The surface this binder covers is mostly helical, with a few loop residues at its edges, and it mixes hydrophobic patches with acidic and basic side chains. It belongs to a bacterial PqqD family protein, and the binder is an antibody Fv. All structures and outcomes here are computed, so experiments could show different effects on binding.

Target sequence: MVEATDPEKVQLCSRLRHRTVGDEGVLVHLQNGRVLVVNEVANYCVQALDRQPMTVAELADLVAREFAVEAAQARVDVTAFLEQMRAEQAIESVADANDVRS

Starting Fv: VH: EVQLVESGGGLVQPGGSLRLSCAASGFLIDLGPMHWVRQAPGKGLEWVAYINTNEGSTSYADSVKGRFTISADTSKNTAYLQMNSLRAEDTAVYYCARPLRIIRSGSRYSKFYWGQGTLVTVSS VL: DIQMTQSPSSLSASVGDRVTITCRASQSIYNNLAWYQQKPGKAPKLLIYSASTLQSGVPSRFSGSRSGTDFTLTISSLQPEDFATYYCQQSYNYRSLTFGQGTKVEIK

The two are predicted to dock like this:
């Protein structure tokens, strides 16, 4: 309920680098030196966030449209992806980025 | 909701030029490939051009190579087909199409979204 | 260059008939084949993708199958609204698609 109405946009951390290798993504966090390998759907999400900040709902809608998967499954997958990326300090909210940069 | 809308078709003389547009909504055009496909009156479907902006790659059918250029503008979420040195055989309805990815399948790109098409007529 | 040989070029059938349309690929394309229905003045409508997977909203009388490089579209019981032209399309080479020449299905 509360999560479904959260308008929070997230973006990639500015020090994150990413590259598509085959069907997957390789992410390098320059600040902490961590390397992550992510699957095709996660790599698509990284590419979308590299283009512009997005909410969970916006990202899930894109995934559902691009990967021919059901909306509910796309929401589950994107939520799990964002939780992983947040735990690795690879994404940030737009509000948090504004506090640091302002 | 996914939508592809072609525009820019019309009547043009041989040797002339036209630019077709494919305005996309519901997805980010630069995060996957886009195609142009045409159909001459009473004829079958013919692939024309391909672009994947993210990979920096294009390809063209032999019948249009050197005369047509596919491009995309990510800020407008729109693909283009610049058609130069037009000939009578280029008369067709032009469709844009976008493949979807199918995970866990040996047929990764067998499902497409299509636009409604725009008519190009090349005649004197 | 992958050629798709589609047959027949046209057929006439009665409502209720079983209709079979075939495409042969000039090389292995695995399951990278789609079937489309097209009515005059309209864009192609996807029926089958991945050789045998039915698109959402398409009636179950449509089915697709593959045997090696041979692909078949079957309409188990032809209906009046199935009057159209049908195309196969390979996407194994996703940078250069090819289509079969089409099969016009006419209702007697």
């Amino acid at each position: 309920m509360v999560e479904a109405t959260d308008p929070e946009k997230v973006q990639l951390c500015s020090r994150l680098r990413h590259r598509t290798v085959g069907d997957e993504g390789v992410l390098v966090h320059l600040q902490n030196g961590r390397v992550l390998v992510v699957n095709e759907v996660a790599n698509y999400c990284v590419q979308a966030l590299d283009r512009q900040p997005m909410t969970v709902a916006e990202l899930a809608d894109l995934v559902a449209r691009e990967f021919a998967v059901e909306a509910a499954q796309a929401r589950v997958d994107v939520t799990a992806f964002l939780e992983q990326m947040r735990a690795e300090q690879a994404i940030e909210s737009v509000a948090d980025a504004n506090d640091v940069r302002s | 909701e996914v939508q592809l809308v072609e525009s820019g078709g019309g009547l043009v003389q041989p040797g002339g030029s036209l630019r077709l547009s494919c305005a996309a909504s519901g997805f980010l055009i630069d995060l996957g490939p886009m195609h142009w496909v045409r159909q001459a009156p009473g004829k079958g479907l013919e692939w024309v051009a391909y672009i994947n902006t993210n990979e920096g790659s294009t390809s063209y059918a032999d019948s249009v190579k050197g005369r047509f250029t596919i491009s995309a503008d990510t800020s407008k979420n729109t693909a283009y087909l610049q058609m130069n040195s037009l000939r009578a055989e280029d008369t067709a309805v032009y469709y844009c199409a976008r493949p979807l990815r199918i995970i866990r399948s040996g047929s990764r790109y067998s499902k497409f979204y299509w636009g409604q098409g725009t008519l190009v007529t090349v005649s004197s | 260059d992958i050629q798709m040989t589609q047959s027949p070029s046209s057929l006439s059938a009665s409502v209720g008939d079983r209709v079979t349309i075939t495409c042969r690929a000039s090389q292995s394309i695995y399951n990278n084949l789609a079937w489309y229905q097209q009515k005059p003045g309209k864009a192609p409508k996807l029926l089958i993708y991945s050789a045998s997977t039915l698109q959402s909203g398409v009636p179950s009388r449509f089915s697709g199958s593959r045997s090696g490089t041979d692909f078949t579209l079957t309409i188990s019981s032809l209906q009046p609204e199935d009057f159209a032209t049908y195309y196969c399309q390979q996407s194994y080479n996703y940078r250069s698609l090819t289509f079969g020449q089409g099969t016009k299905v006419e209702i007697k």

Numbering runs sequentially along each chain, not by an antibody scheme. Binder residues are marked VH or VL.

The starting contacts all come from VH. In CDR-H1, VH L28 and L31 cover a patch around target Y44, A48 and L62, while VH D30 pairs with target R51. In CDR-H3, VH R98, R101 and R108 form salt bridges with the target acids E66, E40 and D23, and VH L100 and I103 add nonpolar contacts. VH V2, G26 and Y113 gather around target R65. Each variant is built on the best design so far, called the template, and is compared with it.

The first mutation is VH L28->F, at a leucine that rests against target A48 and L62. The variant ranks far better and becomes the template. The phenylalanine keeps both contacts and also reaches target R51, Q52 and M54, so the larger ring probably fills this patch more completely. CDR-H3 adjusts as well: VH R101 gains a backbone hydrogen bond with target A68, while VH L100 leaves that alanine and now lies against target E66.

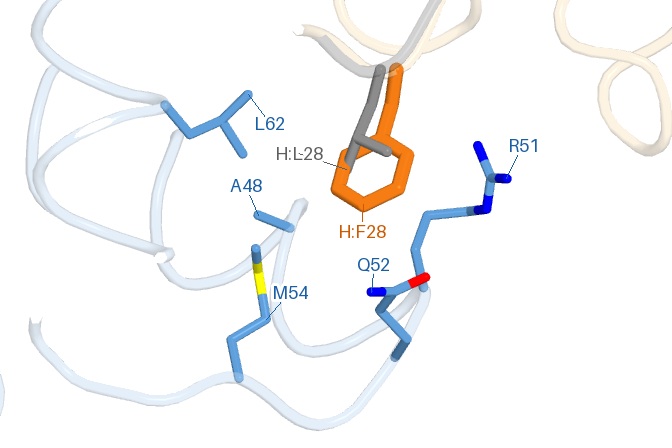
VH L28->F, with the old side chain in gray, the new one in orange, and target A48, R51, Q52, M54 and L62 in blue. Here and below, any dashes link polar atoms that lie close in one sampled model; some don't hold up in repeat predictions, and the text doesn't count them.

VH L100->N/R108->H changes the leucine beside target E66 and an arginine that forms a salt bridge with target D23. This pair ranks far worse. No reliable binding pose emerges, so there are no new contacts to read. Lost nonpolar surface, lost charge or both could be responsible.

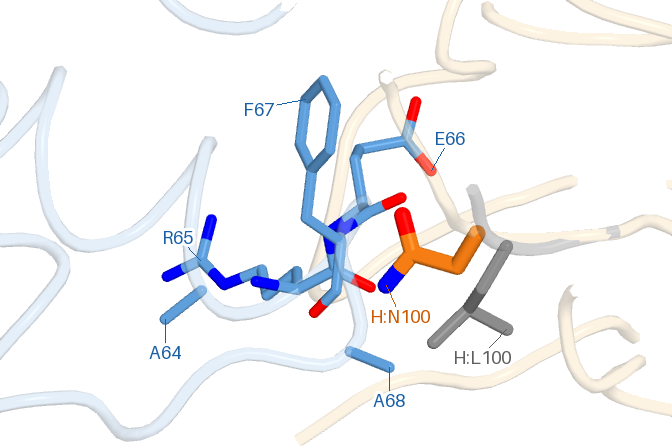
VH L100->N, overlaid on the template's pose, near target A64 through A68.

VH L100->F alone sets an aromatic ring in place of that same leucine at target E66. It ranks far worse than the template, and its placement on the target is uncertain. A broad, rigid ring may be hard to fit where the target helix runs into a loop.

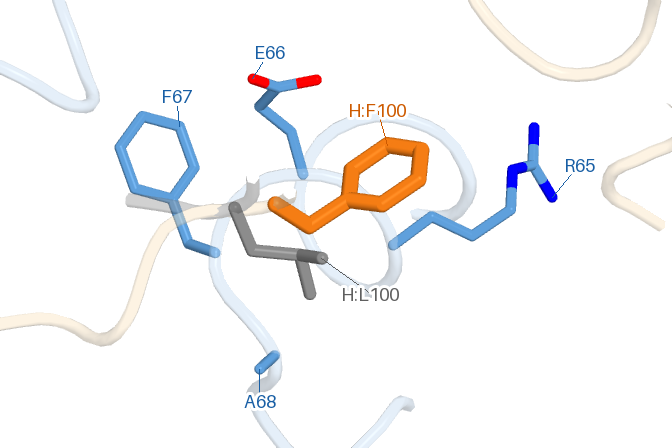
VH L100->F beside target R65, E66, F67 and A68.

In CDR-H1, VH L31->V shortens a side chain that touches target Y44, Q47 and A48. The result is a far worse ranking, without a dependable pose. Valine is still hydrophobic, but it branches closer to the backbone and probably lacks the reach to cover this helix face.

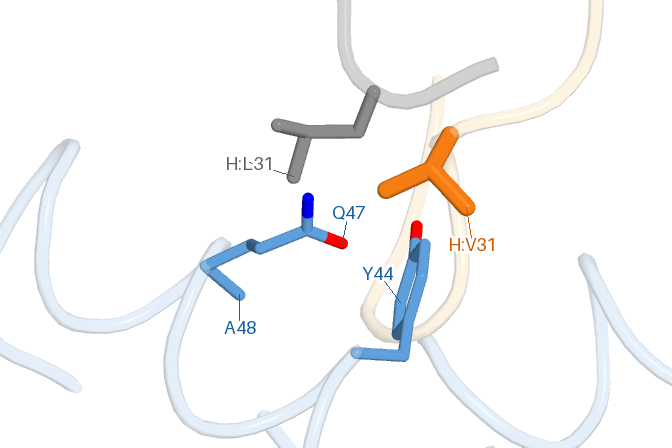
VH L31->V, laid onto the template's pose, with target Y44, Q47 and A48.

VH L100->Y replaces the leucine at target E66 with a ring bearing a hydroxyl. The variant ranks far worse. The tyrosine lies against target R65 and A68 instead. VH R101 gains packing and a salt bridge with target E66 but loses its backbone hydrogen bond to target A68, and VH F27 loses its contact with target E66. The ring seems to fit only by disturbing its neighbors, at a cost the new contacts do not repay.

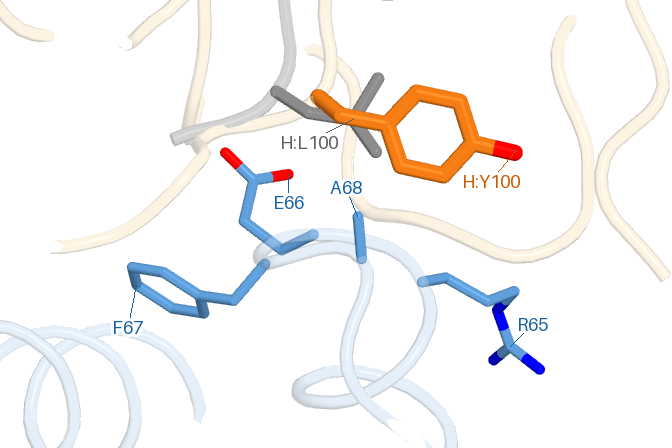
VH L100->Y next to target R65 through A68.

VH L31->S puts a small polar residue where leucine meets target Y44, Q47 and A48. Serine ranks far worse, and the complex is poorly defined. Taken with the valine result, this suggests that the site needs a nonpolar side chain with leucine's reach.

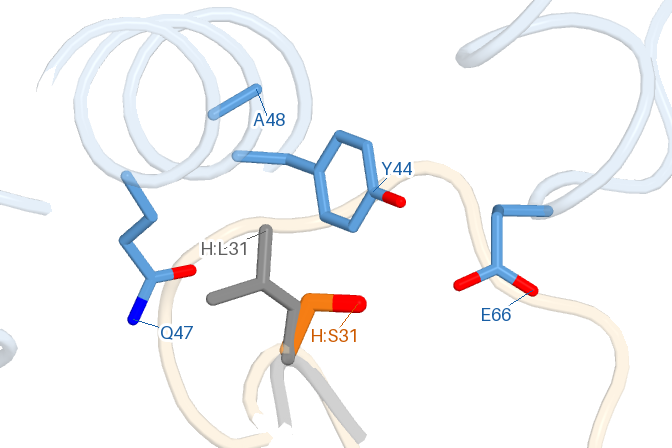
VH L31->S, superimposed on the template's pose, with target Y44, Q47, A48 and E66.

VH L100->H/I103->V alters both the leucine on target E66 and an isoleucine that sits against target V41 and F67. Together they rank far worse and give no trustworthy pose. That agrees with the other rings tried at VH 100, although trimming VH I103 may also contribute.

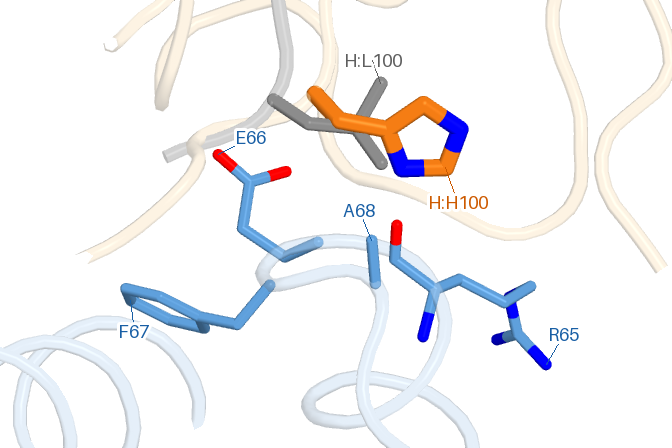
VH L100->H with target R65, E66, F67 and A68.

VH G26->Y adds a side chain to a glycine whose backbone hydrogen-bonds to target R65. This variant ranks worse. The hydrogen bond survives and the ring adds packing against that arginine, so the contacts do not explain the drop. Glycine may allow a backbone shape that larger residues strain.

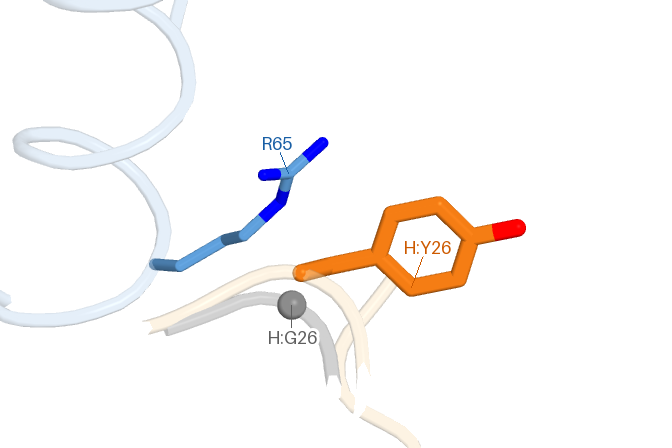
VH G26->Y beside target R65.

VH D30->Q/R98->Y exchanges two charged residues for neutral ones: the aspartate pairs with target R51, and the arginine with target E66. The ranking is far worse, and the binder cannot be placed with confidence. Neither replacement can form a salt bridge, which is a likely cause, though their separate effects are unknown.

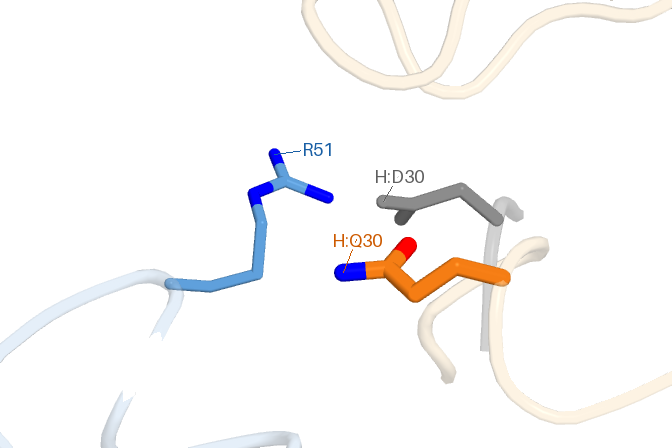
VH D30->Q, overlaid on the template's pose, with target R51.

VH L100->I/R104->D swaps the leucine at target E66 for its isomer and reverses the charge of a CDR-H3 residue with no lasting target contact. It ranks better, and both mutations enter the template. The isoleucine touches target F67 and A68 as well as E66, while VH D104 makes no stable contact either. A compact, beta-branched side chain may suit this stretch, but the gain cannot be assigned to either mutation alone.

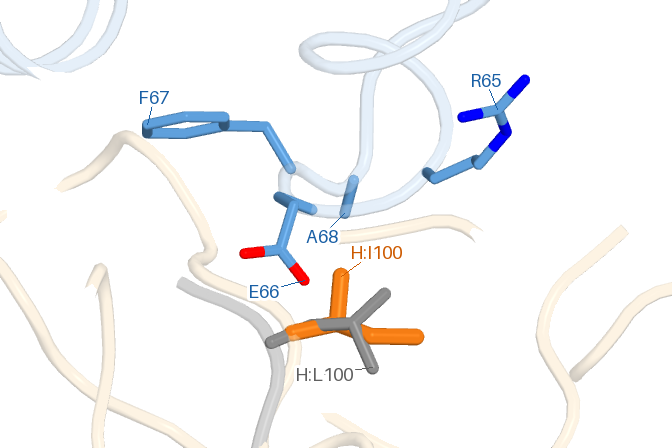
VH L100->I alongside target R65 through A68.

VH R101->I/S107->L makes two CDR-H3 positions hydrophobic. The serine has no regular partner on the target, whereas the arginine forms a salt bridge with target E40, leans on target F67 and shares backbone hydrogen bonds with target E66 and A68. This variant ranks far worse, with no settled pose. Losing so well connected an arginine is the likelier cause, although the leucine is not tested separately.

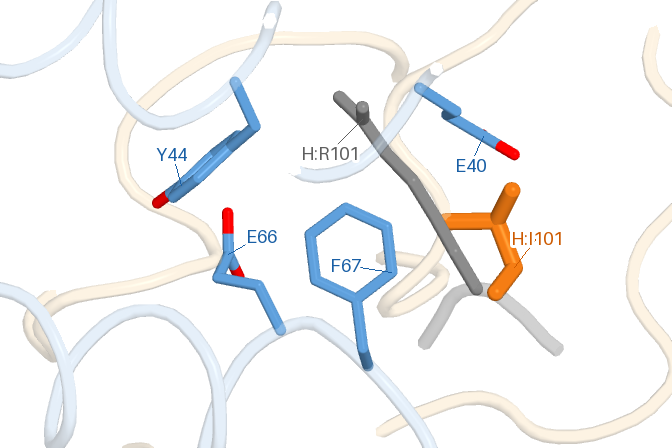
VH R101->I, laid onto the template's pose, with target E40, Y44, E66 and F67.

VH F27->H substitutes a smaller, more polar ring for the CDR-H1 phenylalanine that contacts target E66. Histidine ranks far worse and leaves the binding mode unresolved. The phenylalanine may help hold its loop in shape in addition to touching the target.

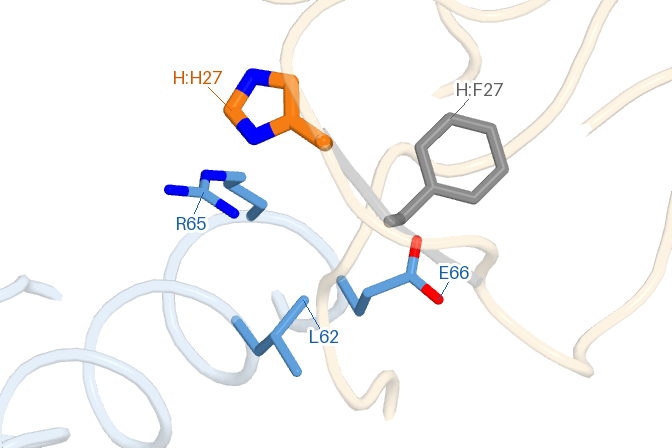
VH F27->H, superimposed on the template's pose, near target L62, R65 and E66.

VH S107->D/VL Y30->D places aspartates in CDR-H3 and CDR-L1, at positions that do not consistently touch the target. The pair ranks better and is carried forward as the template. Neither aspartate gains a steady contact, so the interface offers no direct explanation. An effect on loop conformation or overall charge is possible.

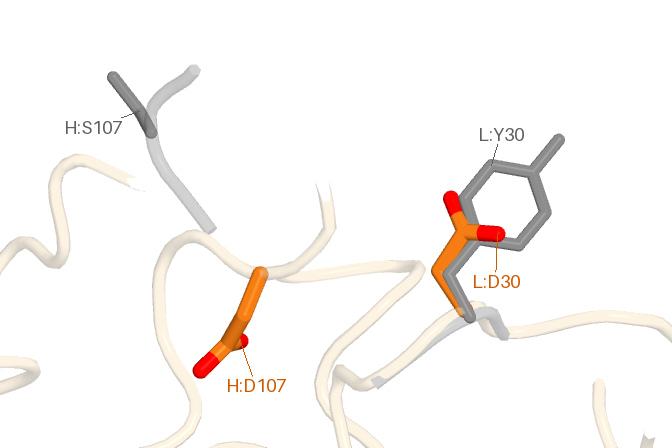
VH S107->D/VL Y30->D, with the previous binder laid onto the new pose and no target residue close enough to draw.

VH G26->L tries an aliphatic side chain at the glycine that hydrogen-bonds to target R65. It ranks worse than the template. Like tyrosine, leucine keeps the backbone bond and adds contact with the arginine. Two different side chains giving the same result strengthens the inference that glycine's backbone freedom matters here.

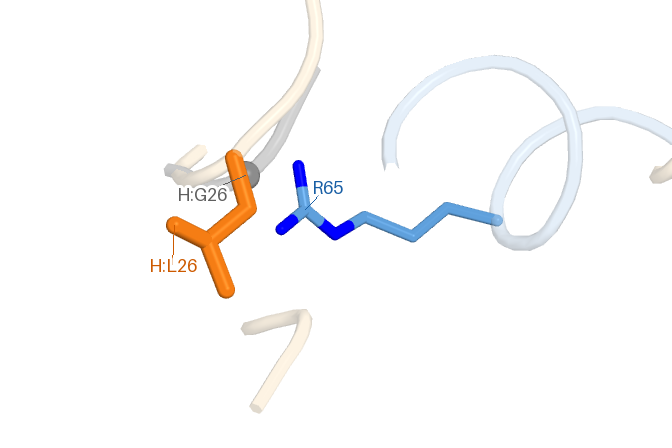
VH G26->L next to target R65.

VH F27->V/F28->H replaces adjacent phenylalanines, the first touching target E66 and the second, in this template, target A48, R51, Q52 and L62. The combination ranks worse. Valine still reaches target E66, though VH I100 no longer does. Histidine hydrogen-bonds to target R51 and stays against R51 and L62, but lets go of target A48 and Q52. The new polar bond probably fails to make up for lost packing, with either mutation possibly contributing.

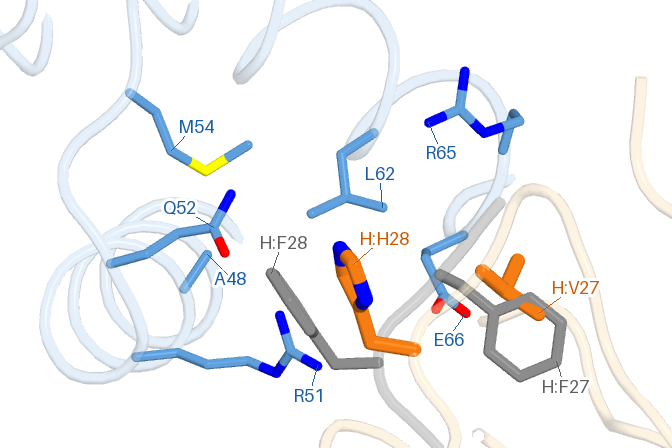
VH F27->V/F28->H with target A48, R51, Q52, M54, L62, R65 and E66.

The best design overall carries VH L28->F/L100->I/R104->D/S107->D and VL Y30->D. It ranks far better than the starting Fv, and its interface is predicted with confidence.

Final Fv: VH: EVQLVESGGGLVQPGGSLRLSCAASGFFIDLGPMHWVRQAPGKGLEWVAYINTNEGSTSYADSVKGRFTISADTSKNTAYLQMNSLRAEDTAVYYCARPIRIIDSGDRYSKFYWGQGTLVTVSS VL: DIQMTQSPSSLSASVGDRVTITCRASQSIDNNLAWYQQKPGKAPKLLIYSASTLQSGVPSRFSGSRSGTDFTLTISSLQPEDFATYYCQQSYNYRSLTFGQGTKVEIK

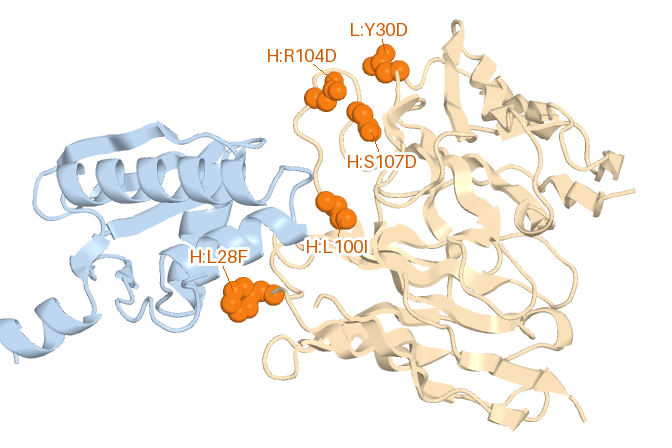
The whole final complex, with the target in pale blue, the binder in pale orange and the side chains that differ from the start as orange spheres.

Against this target, the predictions favor an interface carried by CDR-H1 and CDR-H3. In CDR-H1, they favor phenylalanine at VH 28 over target A48 and L62, leucine at VH 31 against target Y44, Q47 and A48, phenylalanine at VH 27 and glycine at VH 26. In CDR-H3, they favor an aliphatic residue at VH 100 along target E66 to A68, with isoleucine retained at VH 103 on target V41 and F67.

The best-ranked design also keeps its charge pairs: VH D30 with target R51, VH R98 with target E66, VH R101 with target E40, and VH R108 with target D23 and E40. Support for these, for VH I103 and for the aspartates at VH 104, VH 107 and VL 30 comes only from paired mutations. For predicted binding, the things to avoid are rings at VH 100, shorter side chains at VH 31, histidine at VH 27, bulk at VH 26 and removal of the salt bridges.